# Side-chain changes in a minibinder against a thioredoxin domain-containing protein

The target is a thioredoxin domain-containing protein.

Target sequence: MRRIVKFEKNDCNPCAMVSDLLDKKGVEYERVNPFDNPEMAVKYRVRSVPTVILFEENKEIKRTIGFKPEEINEIISMI

Starting binder sequence: DEVEELFEYLEDILRIGRDDEEKWENAALMAFAGVKQARRLLRRVRNKRRFKRRLRRLVKRYLTRERDRGIYEKFMRVIQ

A model of the two together, with the target as the first chain:
């Protein structure tokens, strides 16, 4: 089963833009704040927010960094 | 191994913050997540002295400027 995880923080305009795109496409996704869950940020080597990662089970398939609509749409198409 | 994952992450993000002026603010932010993970792991590691020594070495190598002081002090509170 594939799932989308969005790494984000509060008061982050690019993070909001990513959420707006995912929401408009009707995509379910998990939200992770690195400060609330630093274990995941370290484990998946998340170096900035927003970062969107497509997982199949626990394996990373693809990621995109920042607000990049074409890359985010590609991730959505791979669900 | 969570400890090795932490130190690899810290080495990478702290080096980026030192070497890339445009990325310093983002690197400092993500280093703060590293501080929280370091605090969590320190409670669970068997050899706390070795863990603290590794952390201190990284901090002193990479967080050397006045603008790094805030993050430097957060790490030093973990390793006291």

Every structure here is computed, and every effect comes from comparing predicted interfaces, not from measurement.

Trial 1. With lysine in place of Arg40, in the binder's second helix, the calculation is essentially indifferent. Arginine rests against the target's Pro38, whereas lysine keeps the positive charge but only grazes that ring, so the contact seems to matter little. The starting design remains the baseline.

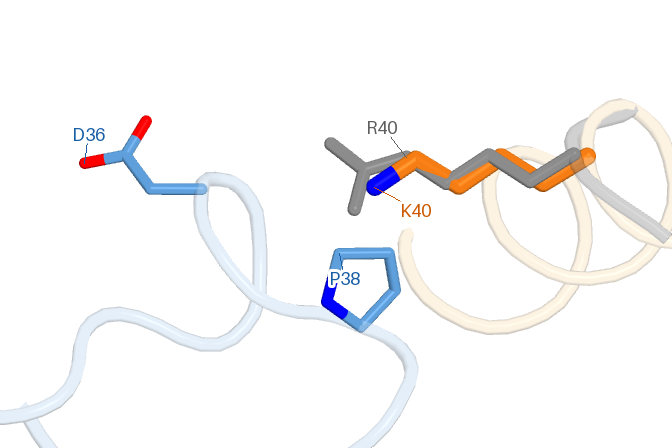
Lysine in place of Arg40 near target Asp36 and Pro38, with the old side chain gray, the new one orange and target residues blue. Each close-up shows one of several predicted models, with close polar atoms joined by dashes; the text follows the consensus of the predictions, so the two can differ.

Trial 2. Tryptophan in place of Ile13, in the first helix, is strongly disfavored by the calculation. Isoleucine lies against the target's Arg47, but the variant cannot be placed reliably on the target. The large indole may not fit, although there are no new contacts from which to judge.

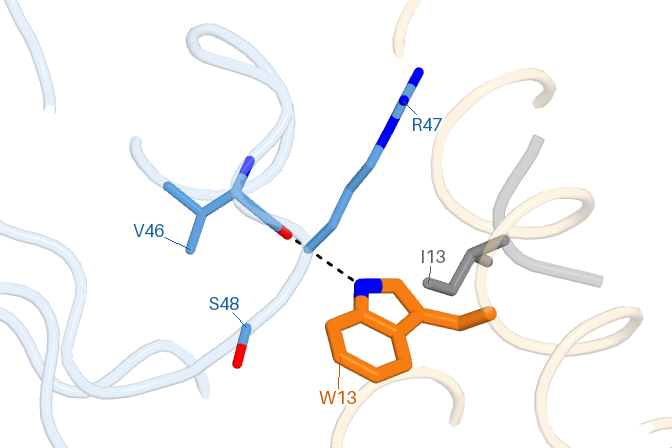
Tryptophan in place of Ile13, with target Val46, Arg47 and Ser48.

Trial 3. Phenylalanine in place of Tyr9, in the first helix, makes little difference and is not kept. Tyrosine contacts the target's Val42, Arg45 and Val46 and hydrogen-bonds to the Val46 backbone. Without the hydroxyl, the ring settles against target Ala41 and Val42, where nonpolar packing may offset the lost bond.

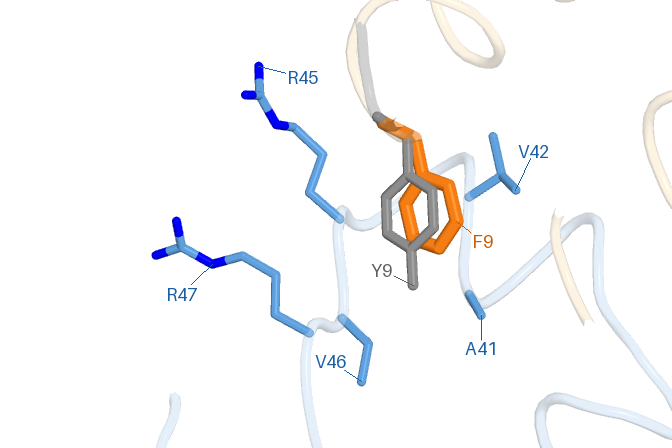
Phenylalanine in place of Tyr9, with target Ala41, Val42, Arg45 and Val46.

Trial 4. Valine in place of Ala33 and tyrosine in place of Gln37, both in the second helix, are together favored. Alanine meets only the target's Pro34, while valine also reaches Phe35 and Pro38. Tyrosine keeps glutamine's contacts with target Pro38, Glu39 and Val42 but loses its hydrogen bond to the Glu39 backbone. Fuller coverage of this largely nonpolar patch plausibly outweighs that loss and some lost packing at binder Leu6, Met30 and Phe32. Neither change can be credited alone, and both enter the baseline.

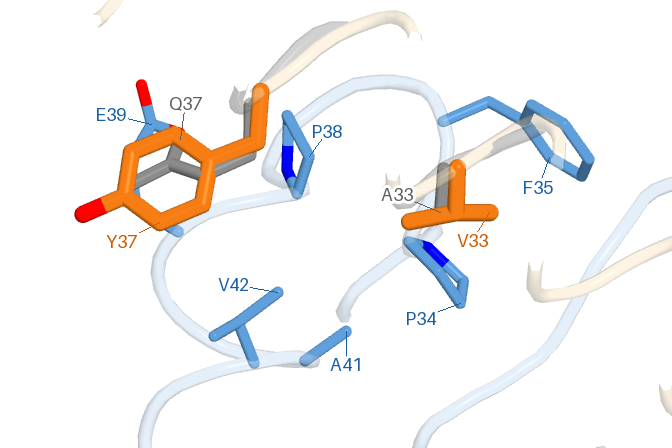
Valine in place of Ala33 and tyrosine in place of Gln37, with target Pro34, Phe35, Pro38, Glu39 and Val42.

Trial 5. Threonine in place of Asp12, in the first helix, combined with threonine in place of Val33, is disfavored. Position 12 still touches the target's Arg47 but loses its salt bridge. At position 33, a hydroxyl replaces a methyl group and contact with target Phe35 disappears. Either loss could be responsible.

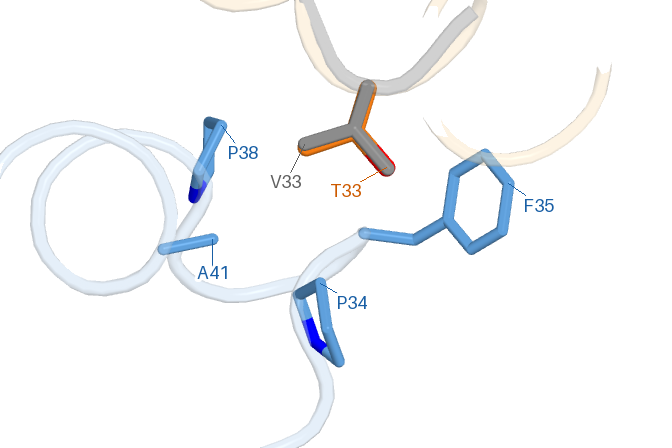
Threonine in place of Val33, with target Pro34, Phe35 and Pro38.

Trial 6. Glutamate in place of Leu6, in the first helix, is heavily disfavored. Leucine only brushes the target's Val42, and glutamate finds no stable partner. Elsewhere some contacts form, but binder Tyr9, Met30 and Tyr37 lose their packing with target Val46, Pro34 and Pro38, respectively. The new charge may therefore unsettle the wider interface.

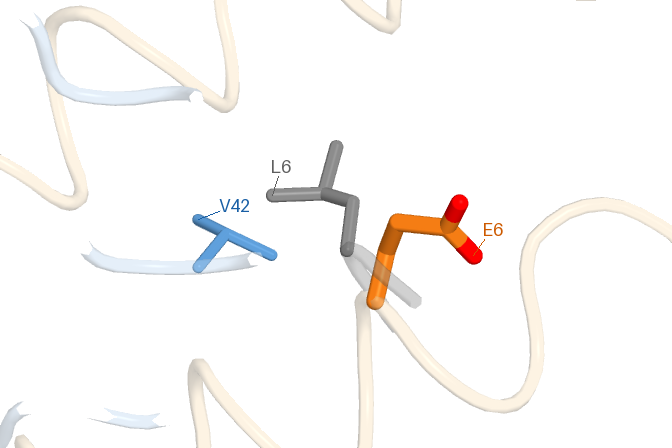
Glutamate in place of Leu6, with target Val42.

Trial 7. Serine in place of Val33 gives a design that the calculation disfavors. Serine still meets the target's Pro34 and Phe35 but no longer reaches Pro38. A smaller, polar side chain probably covers these nonpolar rings less well than valine does.

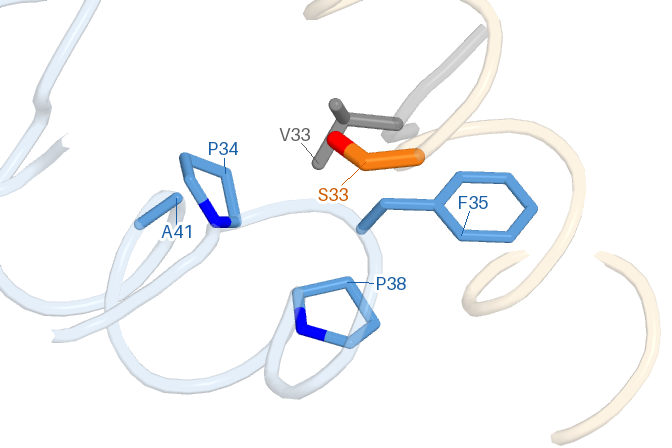
Serine in place of Val33, beside target Pro34, Phe35 and Pro38.

Trial 8. Isoleucine in place of Lys36, in the second helix, is favored and joins the baseline. Lysine's hydrogen bond to the backbone of target Phe35 is lost, but packing against Phe35 and Pro38 persists. The binder's Phe32 also regains target Phe35, while Tyr9 loses its packing with target Val46. A branched hydrocarbon appears to suit these rings better than a flexible, charged chain.

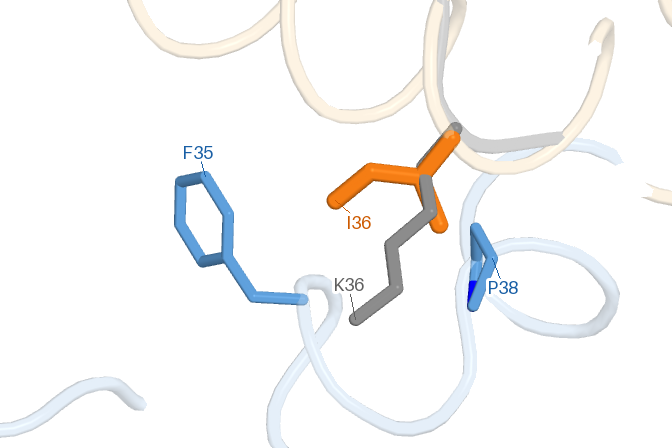
Isoleucine in place of Lys36, with target Phe35 and Pro38.

Trial 9. Tryptophan in place of Leu6 with phenylalanine in place of Tyr37 is strongly disfavored. Tryptophan makes fuller contact with the target's Val42, and phenylalanine keeps tyrosine's partners, but binder Ile36 parts from target Pro38. Added bulk at position 6 or the missing hydroxyl at 37 could be at fault; the contacts do not explain so large an effect.

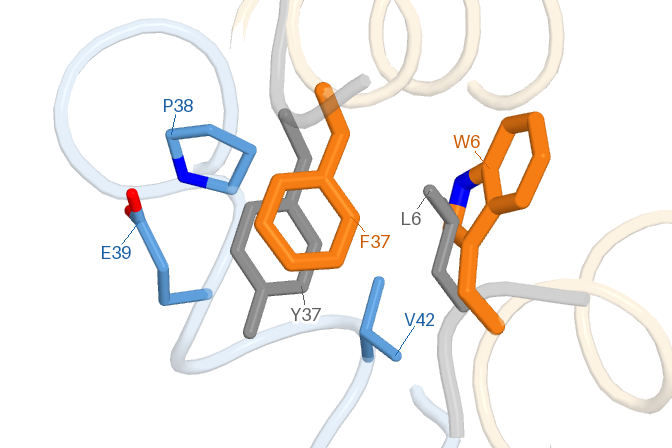
Tryptophan in place of Leu6 and phenylalanine in place of Tyr37, with target Pro38, Glu39 and Val42.

Trial 10. With isoleucine in place of Tyr9, the design is sharply disfavored. Tyrosine lies against the target's Val42 and Arg45 and bonds to the Val46 backbone, whereas the variant has no dependable predicted arrangement. Since phenylalanine is tolerated in trial 3, loss of the aromatic ring is a likelier cause than loss of the hydroxyl.

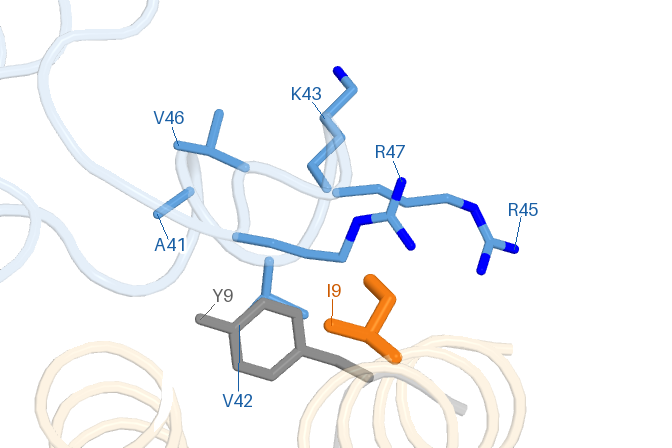
Isoleucine in place of Tyr9, with target Val42, Arg45 and Val46.

Trial 11. Glutamine in place of Asp12 is neither favored nor disfavored, and the baseline keeps aspartate. The salt bridge and packing with the target's Arg47 give way to a hydrogen bond. A neutral polar partner apparently serves this arginine about as well as a charged one.

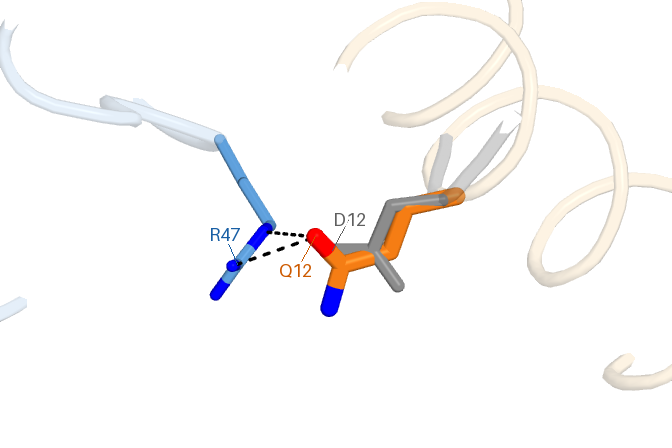
Glutamine in place of Asp12, with target Arg47.

Trial 12. Isoleucine in place of Leu6 is disfavored by the calculation. It sits against the target's Val42 more fully than leucine does, so added contact is no guarantee of improvement. Branching next to the backbone may suit this helix less well, but the contacts themselves offer no explanation.

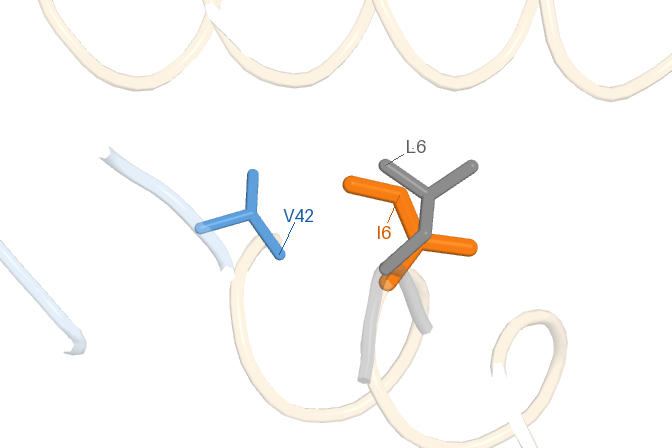
Isoleucine in place of Leu6, beside target Val42.

Trial 13. Asparagine in place of Glu5, in the first helix, and tyrosine in place of Leu29, in the second, are jointly disfavored. Glutamate skims the target's Val42 and Lys43, whereas asparagine hydrogen-bonds to its Arg45. Tyrosine retains leucine's contacts with target Lys9 and Phe35. The cause is unclear, though lost negative charge near basic residues or extra bulk at position 29 might contribute.

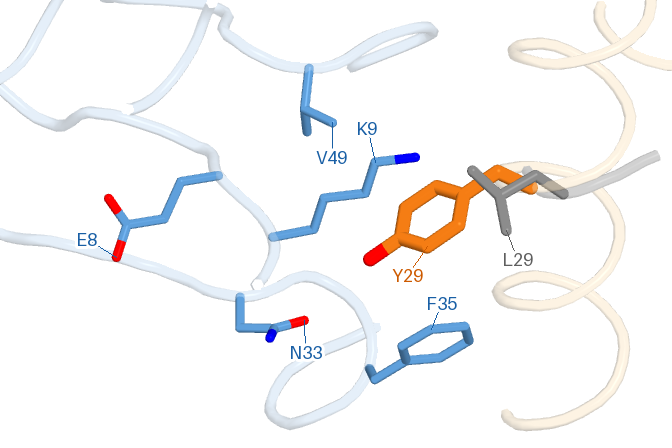
Tyrosine in place of Leu29, with target Lys9, Phe35 and Val49.

Trial 14. Glutamine in place of Ile13 together with isoleucine in place of Tyr37 is heavily disfavored. In the baseline, Ile13 meets target Arg47, and Tyr37 covers target Pro38, Glu39 and Val42. The variant's position on the target is too uncertain to assign contacts, and the effects of the two changes cannot be separated.

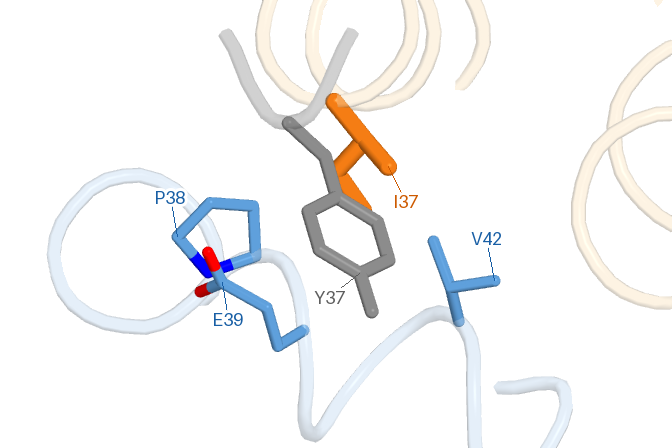
Isoleucine in place of Tyr37, with target Pro38, Glu39 and Val42.

Trial 15. Tryptophan in place of Tyr9 is favored by the calculation and is carried forward. It preserves the packing against the target's Val42 and Arg45 and the hydrogen bond to the Val46 backbone. As the partners are unchanged, the gain may come from a broader aromatic face, with the indole NH taking over from the hydroxyl as donor.

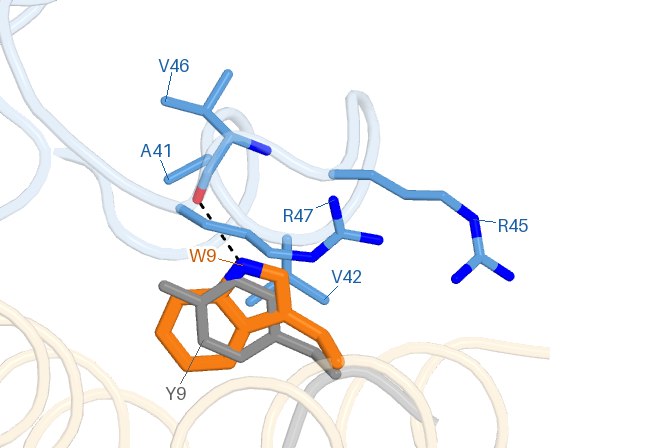
Tryptophan in place of Tyr9, beside target Val42, Arg45 and Val46.

Trial 16. Glutamine in place of Met30, in the second helix, proves strongly disfavored. Methionine lies along the target's loop residues Arg47 and Ser48, while glutamine reaches only Arg47. The side chains are similar in length, which suggests that a polar amide is a poor substitute for the hydrophobic thioether here.

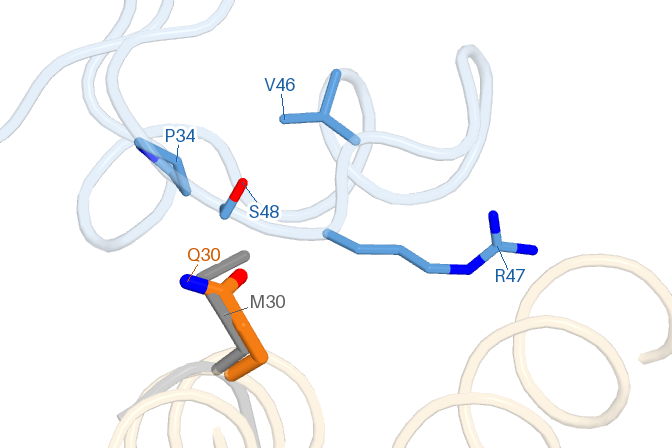
Glutamine in place of Met30, with target Arg47 and Ser48.

Trial 17. Leucine in place of Val33 is disfavored by a wide margin. Of valine's target partners, Pro34, Phe35 and Pro38, it keeps only Phe35. Binder Asn26 and Ile36 also lose their packing with target Ser48 and Phe35, respectively. Hydrophobicity alone seems insufficient, and the longer side chain may displace the helix.

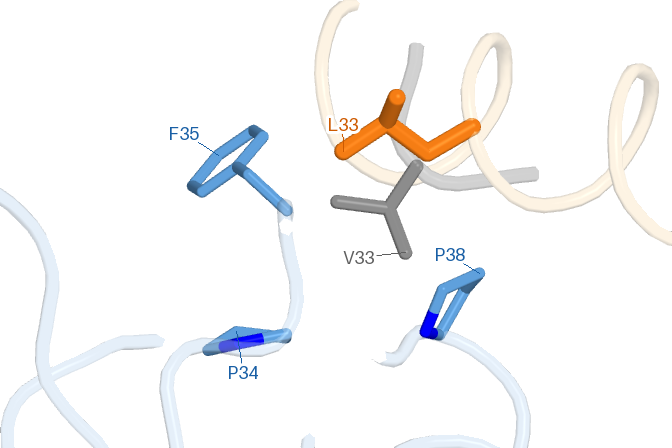
Leucine in place of Val33, with target Pro34, Phe35 and Pro38.

Trial 18. Tryptophan in place of both Asn26 and Val33, in the second helix, is strongly disfavored. Position 26 keeps a hydrogen bond to the backbone of target Arg47, but its packing shifts from target Ser48 to Arg47. Position 33 exchanges target Pro38 for Ala41, and binder Arg40 gains a bond to the backbone of target Asp36. Crowding is plausible, though it cannot be assigned to either indole.

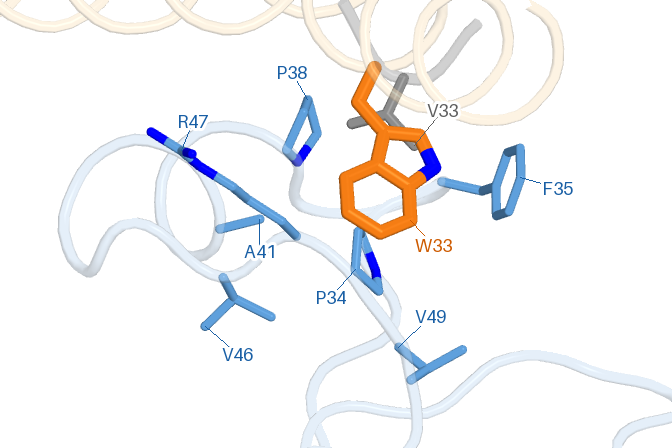
Tryptophan in place of Val33, with target Pro34, Phe35, Pro38 and Ala41.

Trial 19. Aspartate in place of Glu8, in the first helix, with arginine in place of Tyr37 leaves the prediction about level, and neither is kept. The shorter acid loses its salt bridge to the target's Arg45, which pairs with binder Asp12 instead. Arginine retains tyrosine's packing and adds a salt bridge to target Glu39, so gains and losses may cancel.

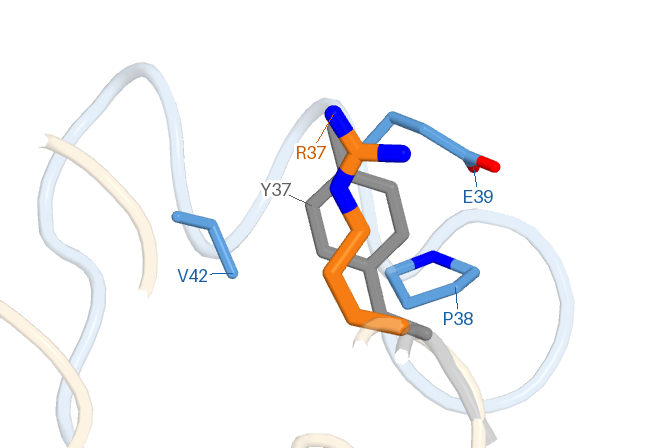
Arginine in place of Tyr37, with target Pro38, Glu39 and Val42.

The best design is that of trial 15, which the calculation strongly favors over the start and whose interface is predicted with confidence. It carries tryptophan in place of Tyr9, valine in place of Ala33, isoleucine in place of Lys36 and tyrosine in place of Gln37.

Final binder sequence: DEVEELFEWLEDILRIGRDDEEKWENAALMAFVGVIYARRLLRRVRNKRRFKRRLRRLVKRYLTRERDRGIYEKFMRVIQ

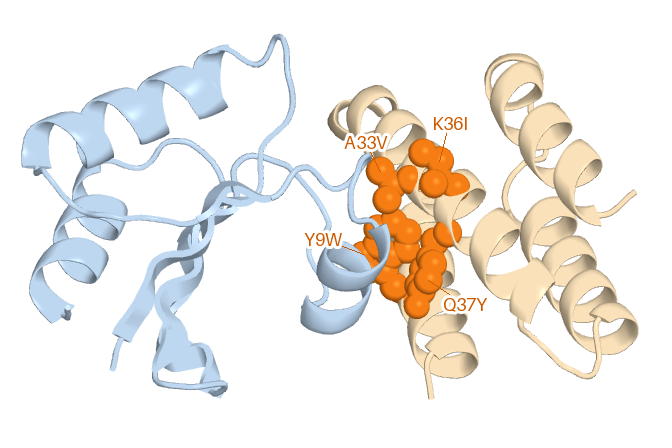
The whole final complex, with the target pale blue, the binder pale orange and the side chains that differ from the start as orange spheres.

Along the target's Val42 and its loop from Arg45 to Ser48, the predictions favor an aromatic residue at binder position 9, preferably tryptophan, which both packs and bonds to the backbone. They also favor keeping the hydrophobic Ile13 and Met30 against this loop. The binder's Glu8, Asp12 and Asn26 supply polar contacts to target Arg45 and Arg47, with glutamine an acceptable alternative at position 12.

Over the target's Pro34, Phe35 and Pro38, the predictions favor compact nonpolar side chains: valine at binder position 33 and isoleucine at 36, flanked by Leu29, Phe32 and Tyr37. Lysine is tolerated at position 40, as is arginine at 37 in the one pairing tried. They argue against serine or leucine at 33, isoleucine at 9, tryptophan at 13 and glutamine at 30. They also favor leaving binder Leu6 alone, although it scarcely meets the target. Overall, predicted binding appears to depend more on side-chain shape and fit than on adding bulk or polar bonds.